The target is a bacterial TfoX/Sxy family protein.

Target sequence: MPSDKSFAAYIADQASDAGVITTRSMMGEFMVYCDGVYTAIIADNRVYVKATEAGRAFIGTPVEGQPYPGAKPCFDIGTRFEDSRWFSHLIRISRQELESKPTGKSRKK

Starting nanobody, numbered sequentially along its chain: QVQLQESGGGLVQAGGSLRLSCAASGRTDSLNGTGWFRQAPGKEREFVTAIYWRSGITNYADSVKGRFTISRDNAKNTAYLQMNSLKPEDTAVYYCAGFRRGSLPSLSSAAYWGQGTQVTVSS

Modelled complex:
Amino acid sequence: MPSDKSFAAYIADQASDAGVITTRSMMGEFMVYCDGVYTAIIADNRVYVKATEAGRAFIGTPVEGQPYPGAKPCFDIGTRFEDSRWFSHLIRISRQELESKPTGKSRKK
Amino acid sequence: QVQLQESGGGLVQAGGSLRLSCAASGRTDSLNGTGWFRQAPGKEREFVTAIYWRSGITNYADSVKGRFTISRDNAKNTAYLQMNSLKPEDTAVYYCAGFRRGSLPSLSSAAYWGQGTQVTVSS
């Protein structure tokens, strides 16, 4: 089932307590950004959160999957995006870890 | 239950504007958002726009993007649709819809419907 704009908007709403959520469409997939940090991807109407140690610890026993062939494994969170507090917290802690990873160019407060 | 009441339809010349309202009452805490669909004579009902109560995030059909603006007033449980630069092809009955938490806004997932309001755009 292809991901669509309505599902992407719904997912952004569910994560909106994490920060400013934006999405970018690419070839039927949607990249999800929290405060400008690429944090999750929507593929085949499934939500994958980029793998982080903070996210792993919060989830406990995450299910991992590839959102597309060749992708690094991400956390396949199933229907847990329906719990907006849980999902927003996961997005927030994932963004915090991801924005701190070395690219040599991060600007943060 | 949730009741939806539209208002603001009417007759307008091409290039003109109208503002629709959709007031929600009842168990409105069961909704994650509201939006509009429209149905022109001989056509299937189609999605126009939706807004989420909590976040204010919006989605628009490509045919209305840039001309229509949806907004909300949470204190009044009311969504508004500002329709600018109206064209004859915008002529339709406009239906307000309410979407339950846990569902994607779509024609098949709309849980509550208003009665509809006619918008007629003359050339």

All structures and effects on binding described here come from computational prediction, not from laboratory measurement.

S109R replaces Ser109 in the binder's CDR3 loop. The starting design, which serves as the reference, has no reliable placement on the target, so its contacts are unknown. Does S109R favour binding or disfavour it?

Prediction: Disfavours it. The mutant cannot be placed reliably either, so no contact explains the decline.

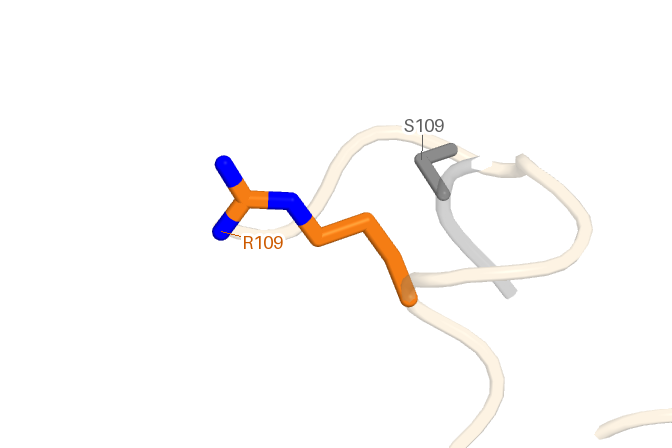
Close-up of S109R, with no target residue near enough to draw; in close-ups, old side chains are gray, new ones orange and target residues blue. The close-ups each come from a single predicted structure, whose polar contacts are dashed; the text counts only contacts that most of the models share.

Does S55Y, which puts an aromatic ring in place of the binder's small CDR2 residue Ser55, strengthen its hold on the target?

Prediction: No, binding gets weaker. The binding mode remains uncertain, leaving the cause open, and serine stays.

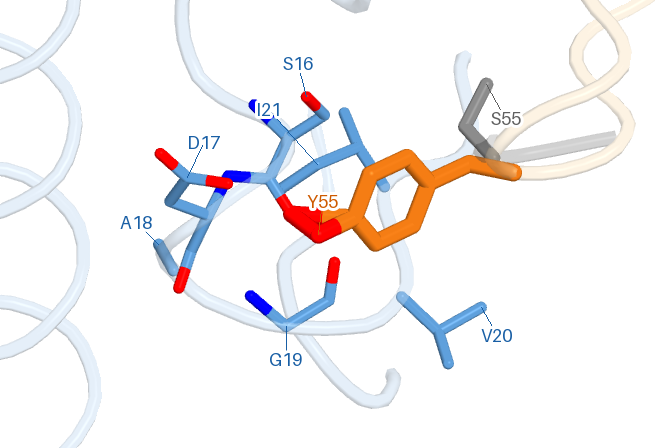
S55Y, with the old binder overlaid on the new pose, beside target residues Ser16 to Ile21.

R54A removes the long, positive side chain of Arg54 in CDR2, which has no defined partner in the reference. Tighter or looser binding?

Prediction: Looser. Without a dependable model of either complex, the loss cannot be traced to a contact. Arginine is kept.

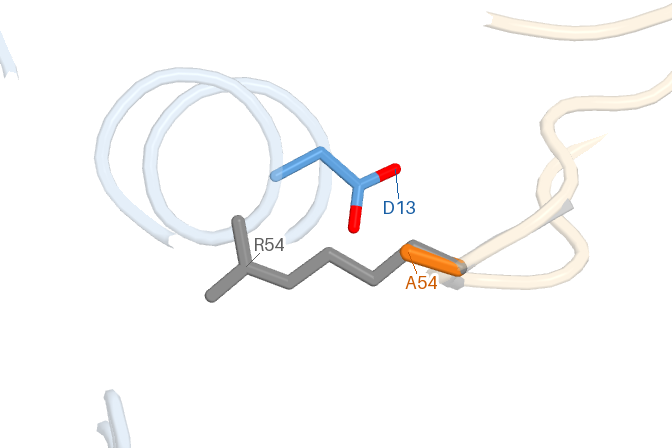
R54A near target Asp13, with the old binder overlaid on the new pose.

S103T adds a methyl group to Ser103 in CDR3, whose contacts are likewise unknown. Should I expect it to boost binding?

Prediction: Yes, a boost is likely, and this mutant becomes the reference. Thr103 only grazes target Tyr10, so its branched side chain may help more by steadying the loop than by touching the target.

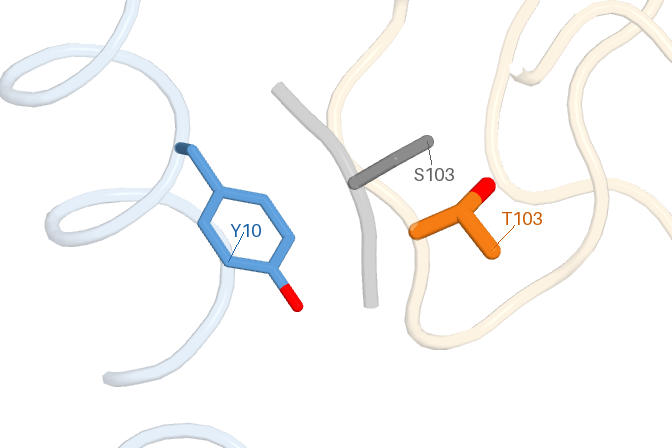
S103T beside target Tyr10.

Leu104 in CDR3 rests against target Pro2 and Tyr10. Would the L104I mutant outcompete the reference for the target?

Prediction: Yes, plausibly by a wide margin, and the replacement is carried forward. Ile104 keeps both contacts and adds target Ser6. Isoleucine is as large as leucine but branches nearer the backbone, a shape that probably fits this patch more closely.

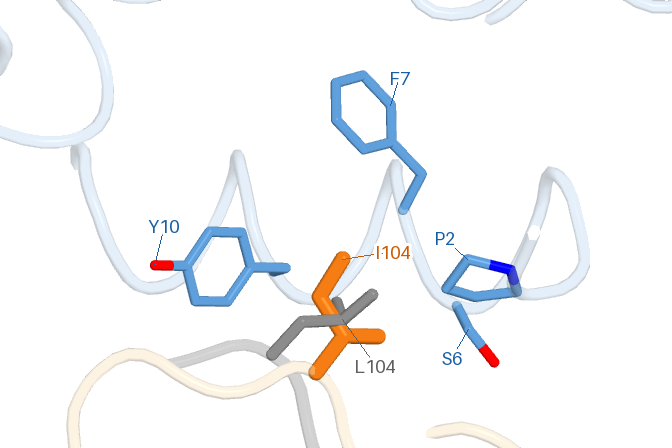
L104I among target Pro2, Ser6, Phe7 and Tyr10.

Gly33 in CDR1 makes no lasting contact with the target. Does G33A favour binding or disfavour it?

Prediction: Favours it, and G33A joins S103T and L104I in the reference. Ala33 makes no lasting contact either, so the benefit is presumably indirect. Alanine allows fewer backbone conformations than glycine and may help hold the loops in shape.

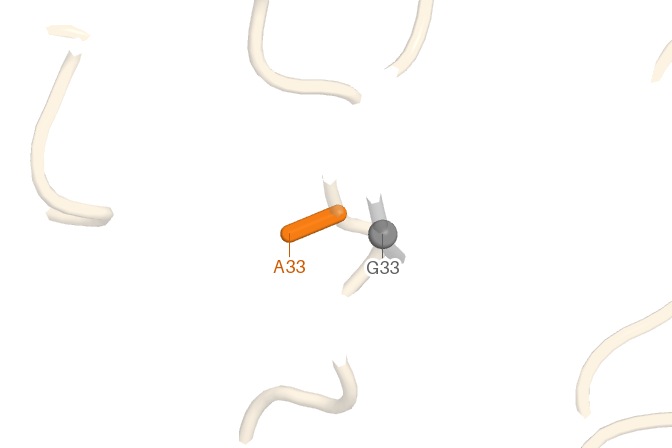
G33A, with no target residue close enough to be shown.

In the reference, binder Ser55 now forms a hydrogen bond with target Asp13. Does S55D strengthen the binder's hold?

Prediction: No, binding gets much weaker, and the mutant has no trustworthy placement. Aspartate would set one negative charge beside another, probably turning a hydrogen bond into repulsion.

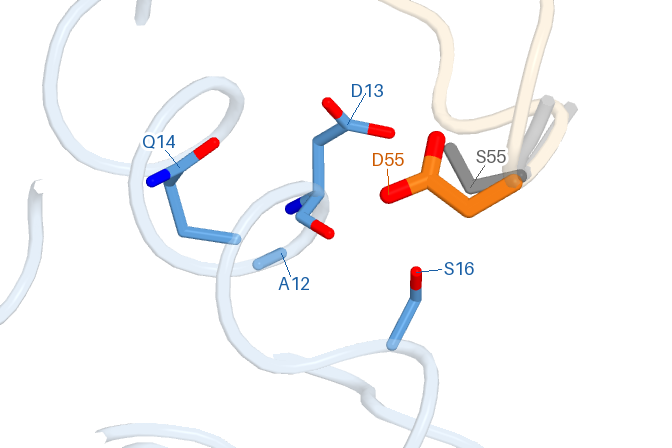
S55D overlaid on the reference pose, with target Ala12, Asp13, Gln14 and Ser16.

Binder Arg54 makes a hydrogen bond to target Ser16 and a salt bridge with target Asp17. Tighter or looser binding after R54K?

Prediction: Neither, really, so arginine stays. Lys54 keeps the salt bridge but lacks the hydrogen bond. Positive charge seems to be what matters most here, which also fits the earlier decline with alanine.

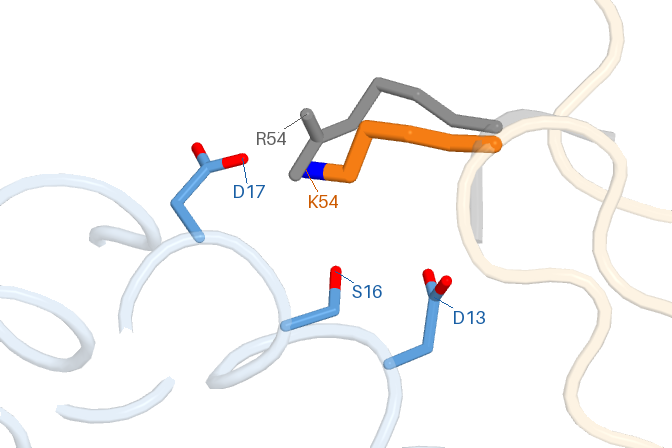
R54K with target Asp13, Ser16 and Asp17.

Gly102 in CDR3 just brushes target Tyr10. Should I expect G102N to boost binding?

Prediction: No, expect no change. Asn102 forms hydrogen bonds with target Glu82, including one to its backbone, but the cost of stripping water from these polar groups may cancel the gain. Glycine remains.

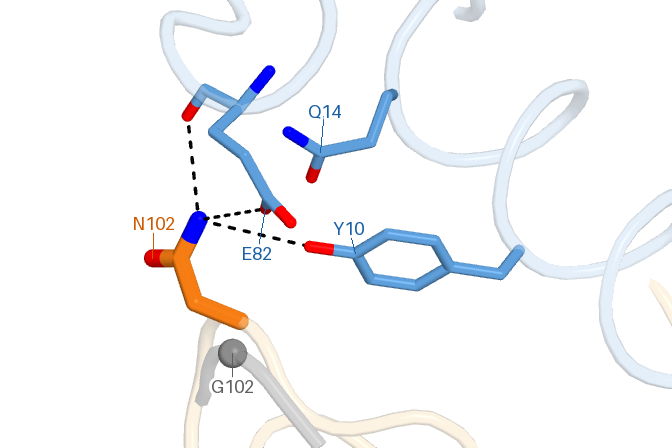
G102N with target Tyr10, Gln14 and Glu82.

S55Q exchanges the binder hydroxyl that bonds to target Asp13 for a longer, neutral amide. Would this mutant outcompete the reference?

Prediction: No, plausibly it would lose badly, and its position on the target becomes uncertain. Glutamine is uncharged, so repulsion cannot explain every loss here. Together with tyrosine and aspartate, it suggests that the site calls for serine's small size and short reach.

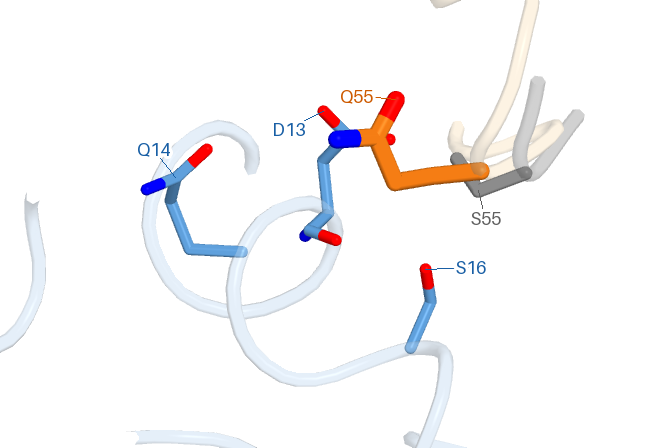
S55Q overlaid on the reference pose, with target Asp13, Gln14 and Ser16.

Asn59 in CDR2 lies against target Ala9. Does N59D strengthen the binder's grip?

Prediction: No, binding stays roughly where it was. Asp59 instead touches target Ser6 and forms a hydrogen bond with it, apparently trading one modest interaction for another. The reference keeps asparagine.

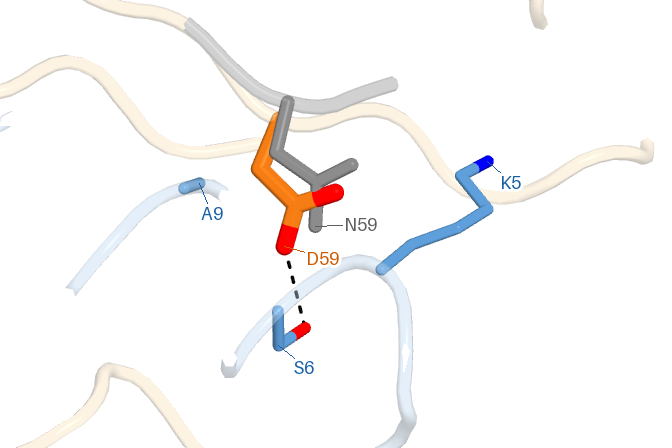
N59D with target Lys5, Ser6 and Ala9.

Tyr52 in CDR2 covers Ala9, Tyr10 and Asp13 on a target helix. Tighter or looser binding after Y52A?

Prediction: Far looser, with no dependable binding mode left. A methyl group cannot cover the surface that the ring did, so the replacement probably hollows out the middle of the interface.

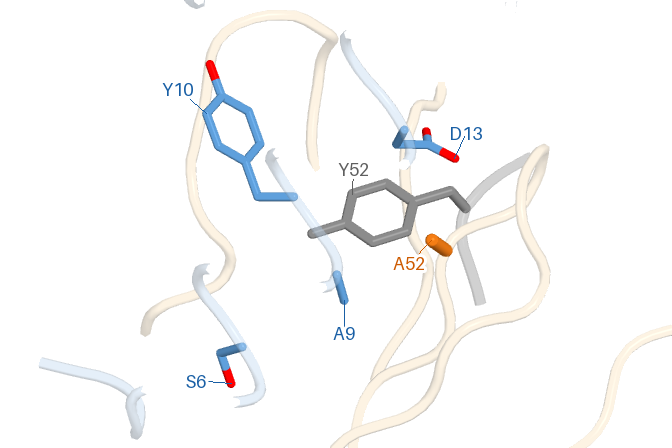
Y52A with target Ser6, Ala9, Tyr10 and Asp13.

Y52F removes only the hydroxyl from that same binder tyrosine. Should I expect a boost?

Prediction: No, expect about the same binding, and tyrosine is retained. Phe52 still meets target Ala9, Tyr10 and Asp13. Set beside the alanine mutant, this suggests that the ring does the work and the hydroxyl is dispensable.

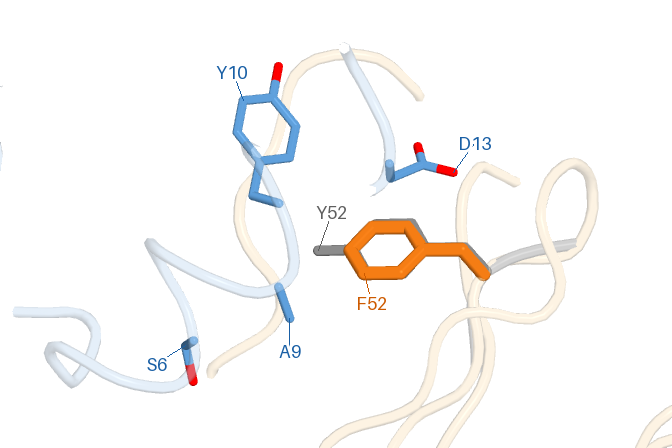
Y52F with target Ser6, Ala9, Tyr10 and Asp13.

In the current reference, binder Ile104 nestles against target Ser6, Phe7 and Tyr10. Would the I104V mutant outcompete it?

Prediction: Plausibly not; they look evenly matched, and isoleucine stays. Val104 touches the same residues plus target Pro2. Valine shares isoleucine's branch next to the backbone, which leucine lacks, supporting the idea that this shape matters more than one extra carbon.

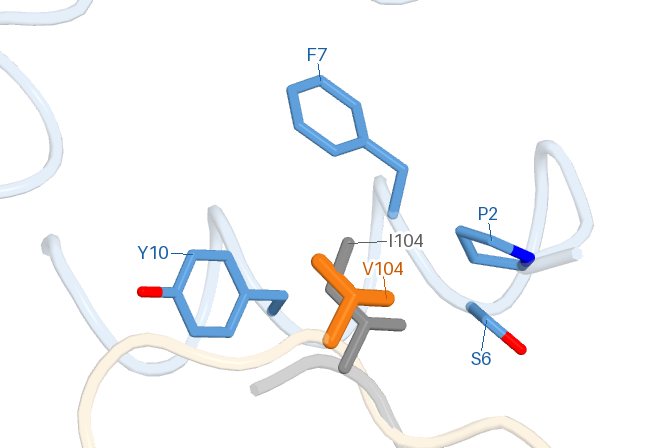
I104V among target Pro2, Ser6, Phe7 and Tyr10.

Ile57 in CDR2 sits on target Ala9, Ala12 and Asp13. Does I57Y favour binding or disfavour it?

Prediction: Strongly disfavours it. Tyr57 still touches both alanines and gains a hydrogen bond to target Thr23, but it loses Asp13, and the binder shifts on the target. The ring is probably too bulky for the original fit.

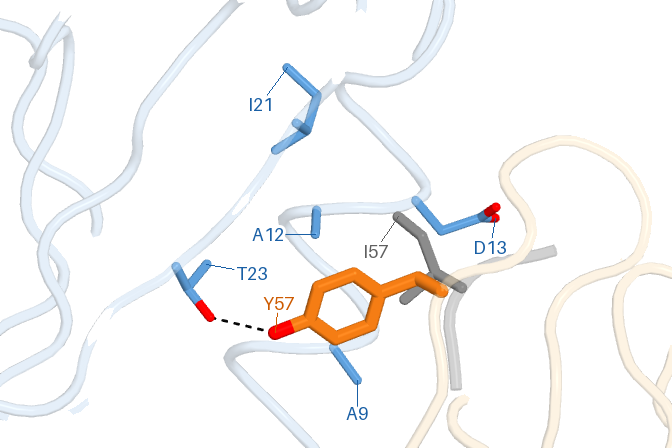
I57Y with target Ala9, Ala12, Asp13, Ile21 and Thr23.

I104R puts a long, charged side chain where binder Ile104 meets target Ser6, Phe7 and Tyr10. Does it strengthen the binder's hold?

Prediction: No, binding gets much weaker. Arg104 keeps those neighbours and even adds a salt bridge with target Asp4, while elsewhere binder Lys65 comes close to the similarly charged target Lys5. That repulsion, and the cost of partly burying a charge against aromatic residues, may outweigh the new bridge.

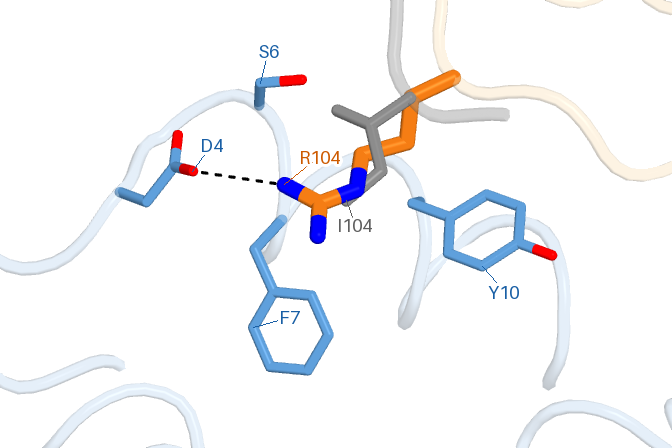
I104R with target Asp4, Ser6, Phe7 and Tyr10.

Which design comes out best overall?

Prediction: The one carrying G33A, S103T and L104I. It is expected to bind far better than the starting design, and its interface is modelled with confidence.

Its sequence: QVQLQESGGGLVQAGGSLRLSCAASGRTDSLNATGWFRQAPGKEREFVTAIYWRSGITNYADSVKGRFTISRDNAKNTAYLQMNSLKPEDTAVYYCAGFRRGTIPSLSSAAYWGQGTQVTVSS

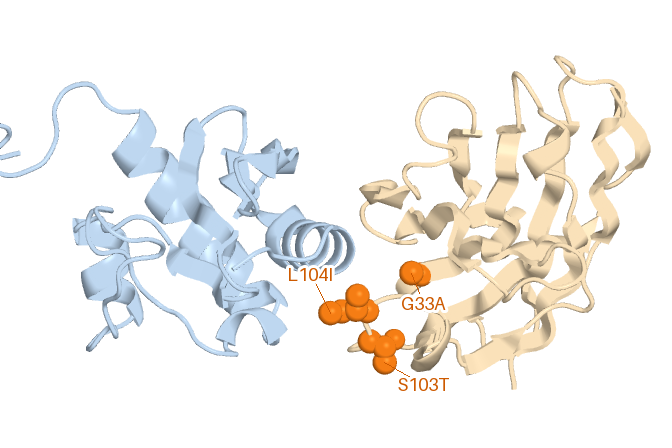
The whole final complex, with the target pale blue, the binder pale orange and side chains that differ from the start as orange spheres.

What does this target want from a binder?

The predictions favour a binder that covers the target's helical surface from Lys5 to Asp17 with well-fitted nonpolar side chains, flanked by charge pairs. On the binder, that means an aromatic ring at 52, isoleucine rather than tyrosine at 57, and isoleucine or valine at 104.

Among polar contacts, they favour a small serine at 55 for target Asp13 and arginine or lysine at 54 for target Asp17. In the modelled framework, the backbone of binder Tyr60 and the charge of binder Asp62 both engage target Lys5, though no mutant tests them. Binder Ala33 and Thr103 appear to help indirectly, while positions 59 and 102 tolerate the replacements tried.

The changes to avoid are a larger or acidic residue at 55, alanine at 52 or 54, a bulky ring at 57, and arginine at 104 or, for unclear reasons, 109. An added hydrogen bond or salt bridge is not enough to improve predicted binding in these mutants; fit against the helix seems to count for more.